# Mutating a minibinder against a Chloroflexota AAA+ ATPase domain

The target is an AAA+ ATPase domain-containing protein from Chloroflexota.

Target sequence: MSLYVTWINLIKERADENWLTDSQREVYERILSSWKSHSFINLYGPSGSGKTFIARLLAKKHGYSYTHDLEQSPQGAKHVILDDAQYTRMLRPIARRLSLGRVLLITHSAVSEAMPKVALELNDKDVRQFLATLSNHCDIVFTQTIPEGKDLAEIIRKEVIMQGESHVHQ

Starting minibinder, 86 residues: MDKEIEETRDFLEELLEELLEKVEKGLSLKDFKMQAKQFGDVLLLDFIETQKEKGIDDEERVEEAKKMIEKMISEFVKLAEKIIKR

Every structure and every change in binding described here is computed rather than measured.

## D46V

Could D46V give the binder a tighter hold on the target?

No, the predicted hold stays similar. Asp46, on the binder's second helix, rests against the target's Leu91 and Arg92 and forms a salt bridge with the arginine. Valine touches both residues but has no charge to pair with Arg92. The salt bridge may be worth little, or nonpolar contact may make up for it. The starting design remains the current lead.

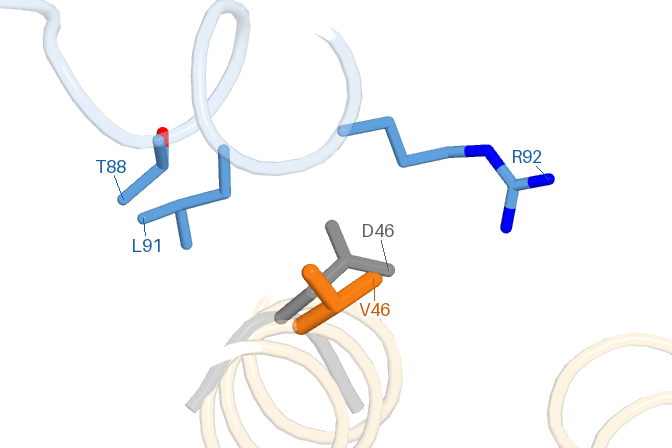
D46V beside target Thr88, Leu91 and Arg92, with the old side chain in gray, the new one in orange and the target's residues in blue. Dashes in these pictures mark polar contacts in a single prediction; only those that persist from model to model count as bonds in the text.

## E49F

Is E49F an upgrade over the current lead for binding?

No, it is a predicted downgrade. Glu49, farther along the second helix, lies against target Thr88. Phenylalanine reaches the target's Tyr87, Leu91 and Leu105 instead, which look like good partners for an aromatic ring. But the whole binder shifts, and among other changes its Lys22 loses a hydrogen bond to the backbone of target Ser99 and its Met34 leaves target Ser37. Accommodating the ring seems to cost more than the new contacts repay, and Glu49 stays.

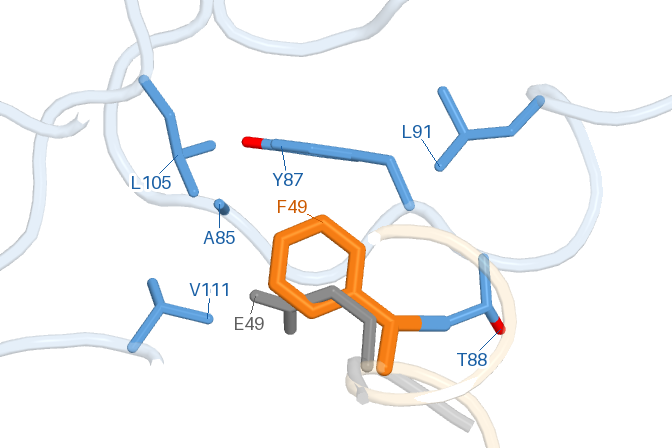
E49F with target Tyr87, Thr88, Leu91 and Leu105, the old binder laid onto the new pose.

## L15W+V42W

Would you expect L15W+V42W to destabilise the binder–target complex?

Yes, the complex is likely destabilised, and severely. In the current lead, Leu15 on the first helix meets target Ala95 and Arg96, while Val42 on the second nestles among target Leu91, Ile94, Ala95 and Met115. The mutant cannot be placed reliably on the target at all. Tryptophan is probably too bulky for at least one of these sites, though the pair cannot tell us which. Neither mutation is kept.

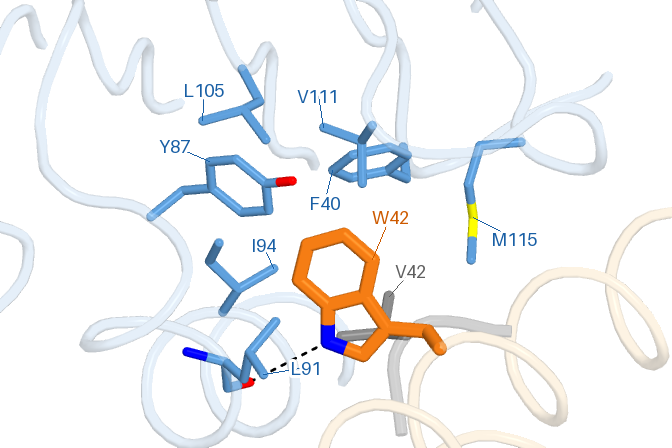
V42W with nearby target residues, including Leu91, Ile94 and Met115.

## F39Q+Q51M

Suppose F39Q+Q51M were introduced into the binder. What would happen to its binding?

It is predicted to improve. Phe39, on the second helix, leans on target Leu98 and Ser99. Glutamine keeps the Leu98 contact, and its amide adds hydrogen bonds to target Ser99 and the backbone of Ala95, which a phenyl ring cannot make. Elsewhere, binder Phe11 picks up target Arg96 and binder Gln38 picks up target Pro116.

Position 51, on the same helix, has no lasting contact with the target as either glutamine or methionine. That makes F39Q the easier explanation, but neither mutation is tested alone. Both pass into the current lead.

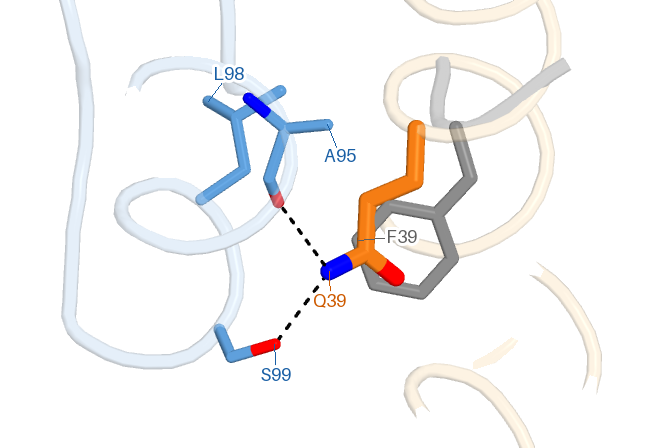
F39Q beside target Ala95, Leu98 and Ser99.

## K30P+D46P

Does the K30P+D46P mutant lose affinity for the target?

Yes, affinity is predicted to fall. Both sites are on the second helix. Binder Lys30 only grazes target Lys36, and proline there makes no consistent contact. Binder Pro46 retains target Leu91 but gives up Arg92, salt bridge included.

D46V tolerates losing that salt bridge, so the charge is unlikely to be the whole story. Proline lacks the backbone NH that a helix uses for hydrogen bonding, and either substitution could distort this one. The pair is dropped.

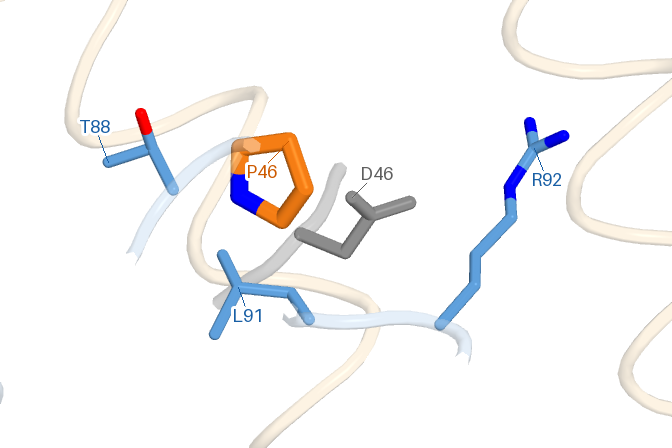
D46P beside target Thr88, Leu91 and Arg92.

## Q39K

Does Q39K weaken or strengthen the binder's grip on the target?

It weakens the predicted grip a great deal. Lysine still hydrogen-bonds to target Ser99, but it loses the glutamine's bond to the Ala95 backbone and its contact with Leu98. Phenylalanine and glutamine both reach Leu98 and are both uncharged, so this site may prefer a neutral side chain that lies close along the target's helix. Gln39 stays.

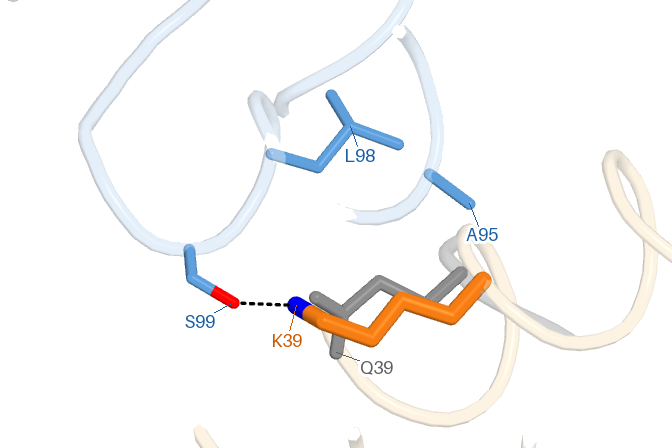
Q39K beside target Ala95, Leu98 and Ser99.

## D41E

Could D41E tighten the binder's hold on the target?

No, the modelled hold is much the same. Asp41, on the second helix, touches Met115 in a target loop, and glutamate does likewise with the same charge and one more methylene. Binder Gln38 slips off target Pro116 at no evident cost. The added length finds no new partner, and the current lead keeps Asp41.

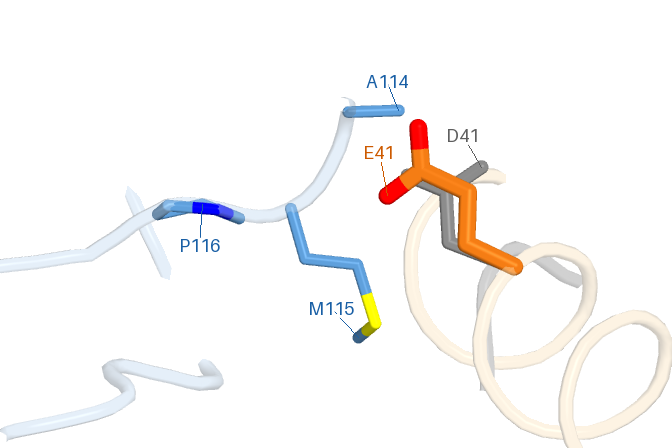
D41E beside target Ala114, Met115 and Pro116.

## M34E

Would M34E be an upgrade on the current lead?

No, it is predicted to be a steep downgrade. Met34, early in the second helix, lies across target Ser37 and His38. Glutamate only brushes Ser37 and loses His38, while binder Gln38 parts from target Pro116. A plausible reading is that a carboxylate, which is costly to pull out of water, finds nothing here to compensate it and cannot cover the surface as methionine does. Met34 is retained.

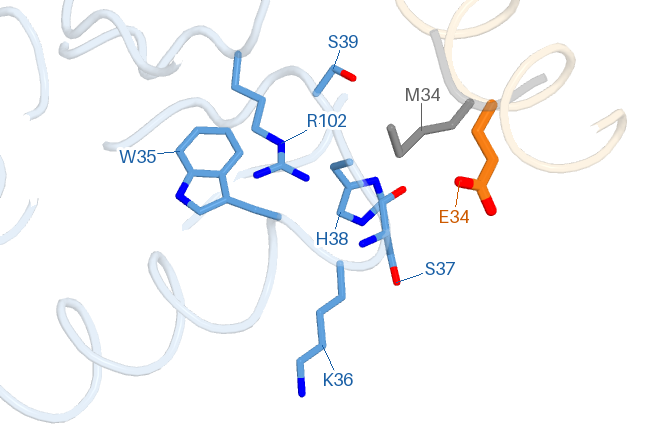
M34E with target residues including Lys36, Ser37, His38 and Ser39.

## Q38E

Would you expect Q38E to destabilise the complex?

No, the complex is likely stabilised. Binder Gln38, a helical turn beyond Met34, sits against target Phe40 and Pro116. Glutamate settles against the target's His38 and Ser39, hydrogen-bonding to His38 and to the backbone of Ser39 and Phe40.

Backbone NH groups where a loop runs into a strand can make a good cradle for a carboxylate. Such ready partners probably explain why glutamate suits this position when it does not suit position 34. Q38E joins the current lead.

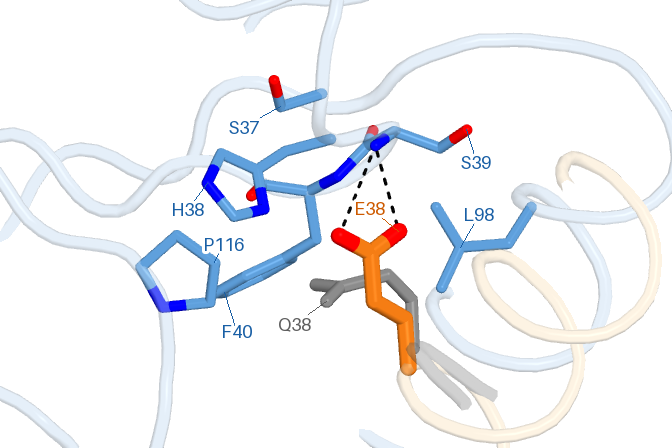
Q38E with target residues including His38, Ser39, Phe40 and Pro116.

## E14D+M34E

Suppose the binder took on E14D+M34E. What would become of its binding?

It would probably weaken sharply. Glu14, on the first helix, forms a salt bridge with target Arg96, which the shorter aspartate hardly reaches. Glu34 again makes only glancing contact with target Ser37, and binder Glu38 loses its hydrogen bond to the backbone of target Phe40. Since M34E alone causes a large predicted loss, it could account for this one too. Both mutations are left behind.

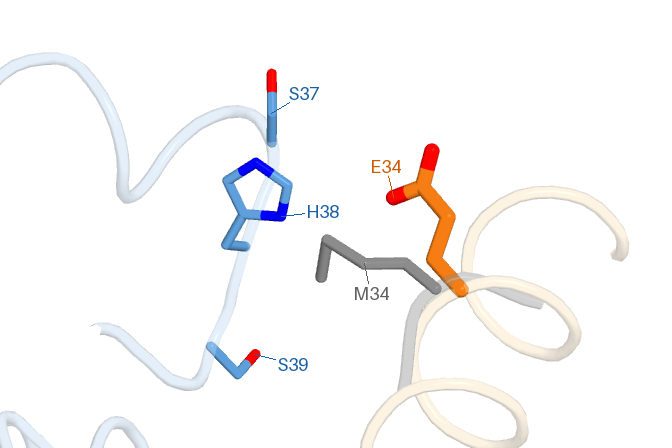
M34E beside target Ser37, His38 and Ser39.

## K22R

Does the K22R mutant give up any affinity for the target?

No, predicted affinity is essentially preserved. Lys22, on the first helix, donates a hydrogen bond to the backbone of target Ser99, and arginine does the same. Both are long, positively charged donors, and the larger guanidinium group appears to add nothing. The current lead keeps lysine.

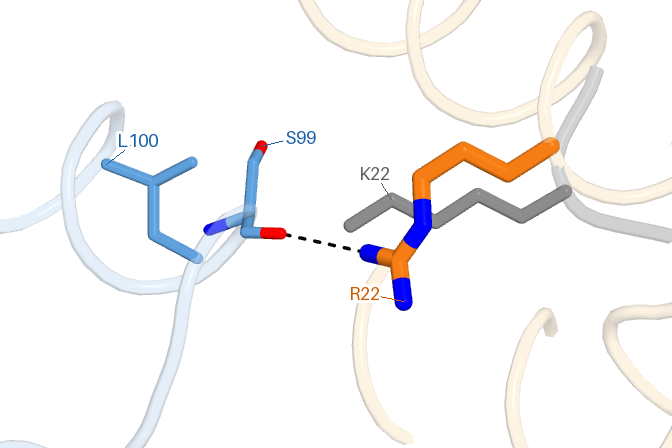
K22R beside target Ser99 and Leu100.

## L45K

Can you tell me whether L45K strengthens or weakens the grip?

It is predicted to weaken it drastically. Leu45, on the second helix, fits against a hydrophobic patch formed by target Leu91, Val111 and Met115. With lysine, no dependable binding arrangement emerges. The likely reason is that docking would bury a charge among nonpolar side chains and forfeit the leucine's close fit. Leu45 stays.

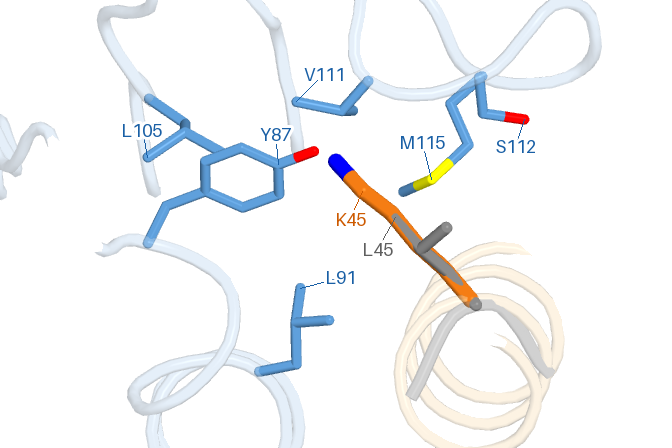
L45K with target residues including Leu91, Val111 and Met115, the mutant laid onto the earlier design's pose.

## Q35I

Could Q35I give the binder a tighter hold?

Yes, a tighter hold is predicted. In the current lead, Gln35 on the second helix hydrogen-bonds to the backbone of target Leu98. Isoleucine trades that bond for nonpolar contact with the same leucine. Binder Lys22 likewise goes from bonding with the backbone of target Ser99 to simply resting against that residue.

Exposed hydrogen bonds compete with water, so covering a hydrophobic side chain may well be worth more here. Q35I is carried into the current lead.

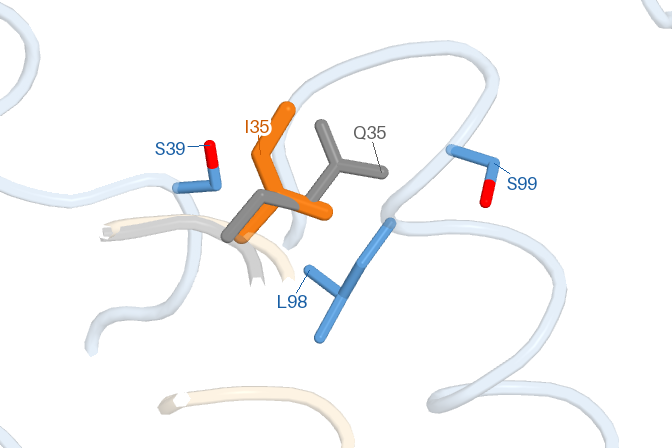
Q35I beside target Ser39, Leu98 and Ser99.

## E18D

Is E18D an upgrade for binding?

No, it is predicted to be a sideways move. Glu18, on the first helix, forms a salt bridge with target Arg96. Aspartate is a methylene shorter and has no lasting contact with the target. The bridge seems dispensable, perhaps because binder Glu14 still pairs with the same arginine. The current lead keeps Glu18.

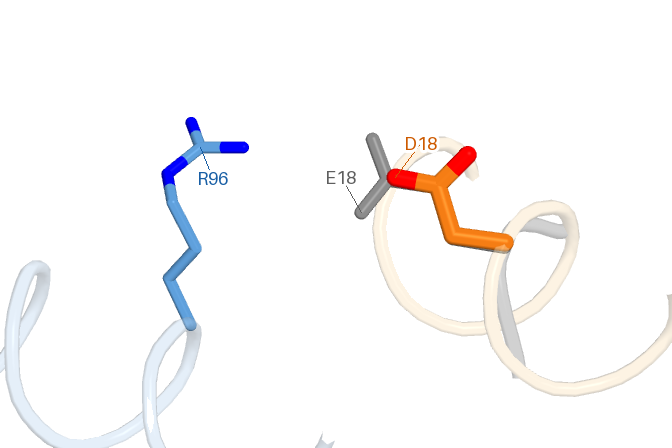
E18D beside target Arg96.

## M34R

Would you expect M34R to make the complex less stable?

No, its stability likely stays about the same. Arginine keeps the methionine's contact with target Ser37, lets go of His38 and adds a hydrogen bond to target Ser39. Meanwhile, binder Glu38 loses its bonds to target His38 and the Phe40 backbone, and binder Gln39 loses its bond to target Ser99. The contacts do not fully explain why those losses cost so little.

Position 34 evidently can accept a charge, so glutamate's trouble may lie in its negative sign or its shorter reach. Met34 remains in the current lead.

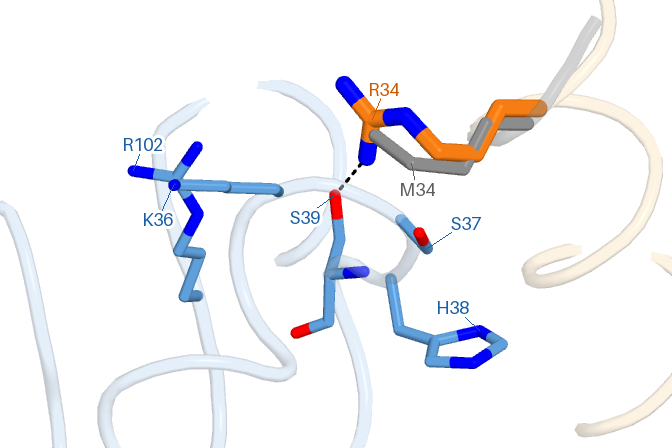
M34R with target residues including Ser37, His38 and Ser39.

## E14D

Suppose E14D were introduced on its own. What would happen to binding?

The prediction is little change at all. Aspartate loses the salt bridge that Glu14 makes with target Arg96 and finds no other steady partner, but binder Glu18 is still there to pair with the arginine. This mirrors E18D and supports M34E as the main cause of the loss in E14D+M34E. The mutation is not adopted.

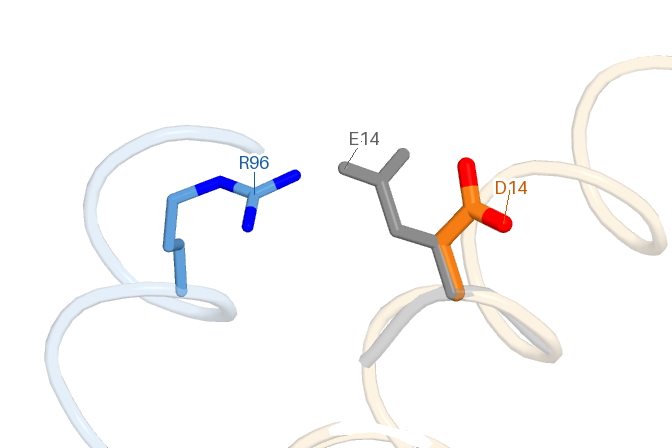
E14D beside target Arg96.

## The resulting design

The best design overall carries Q35I+Q38E+F39Q+Q51M. Its interface is modelled with confidence, and it is predicted to bind far better than the starting design.

Final sequence: MDKEIEETRDFLEELLEELLEKVEKGLSLKDFKMIAKEQGDVLLLDFIETMKEKGIDDEERVEEAKKMIEKMISEFVKLAEKIIKR

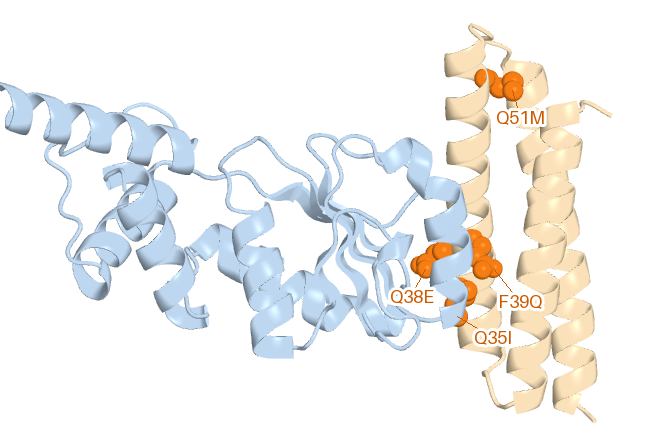
The whole final complex, with the target in pale blue, the binder in pale orange and the side chains that differ from the start as orange spheres.

## What does this target want from a binder?

The predictions favor a binder whose second helix carries most of the interface, with Val42 and Leu45 covering the hydrophobic surface around target Leu91, Ile94, Val111 and Met115. They also favor isoleucine at binder position 35, against target Leu98, and glutamate at 38, bonding to target His38 and the backbone of Ser39 and Phe40. Neutral glutamine suits position 39, beside target Ala95 and Ser99, although its gain comes together with Q51M. Position 34 takes a long side chain, either methionine or arginine.

The salt bridges from binder positions 14, 18 and 46 to target Arg96 and Arg92 each appear expendable when removed singly, and conservative swaps at 22 and 41 change little. The predictions argue against lysine at 39 or 45, glutamate at 34 and phenylalanine at 49, as well as paired tryptophans at 15 and 42 and paired prolines at 30 and 46.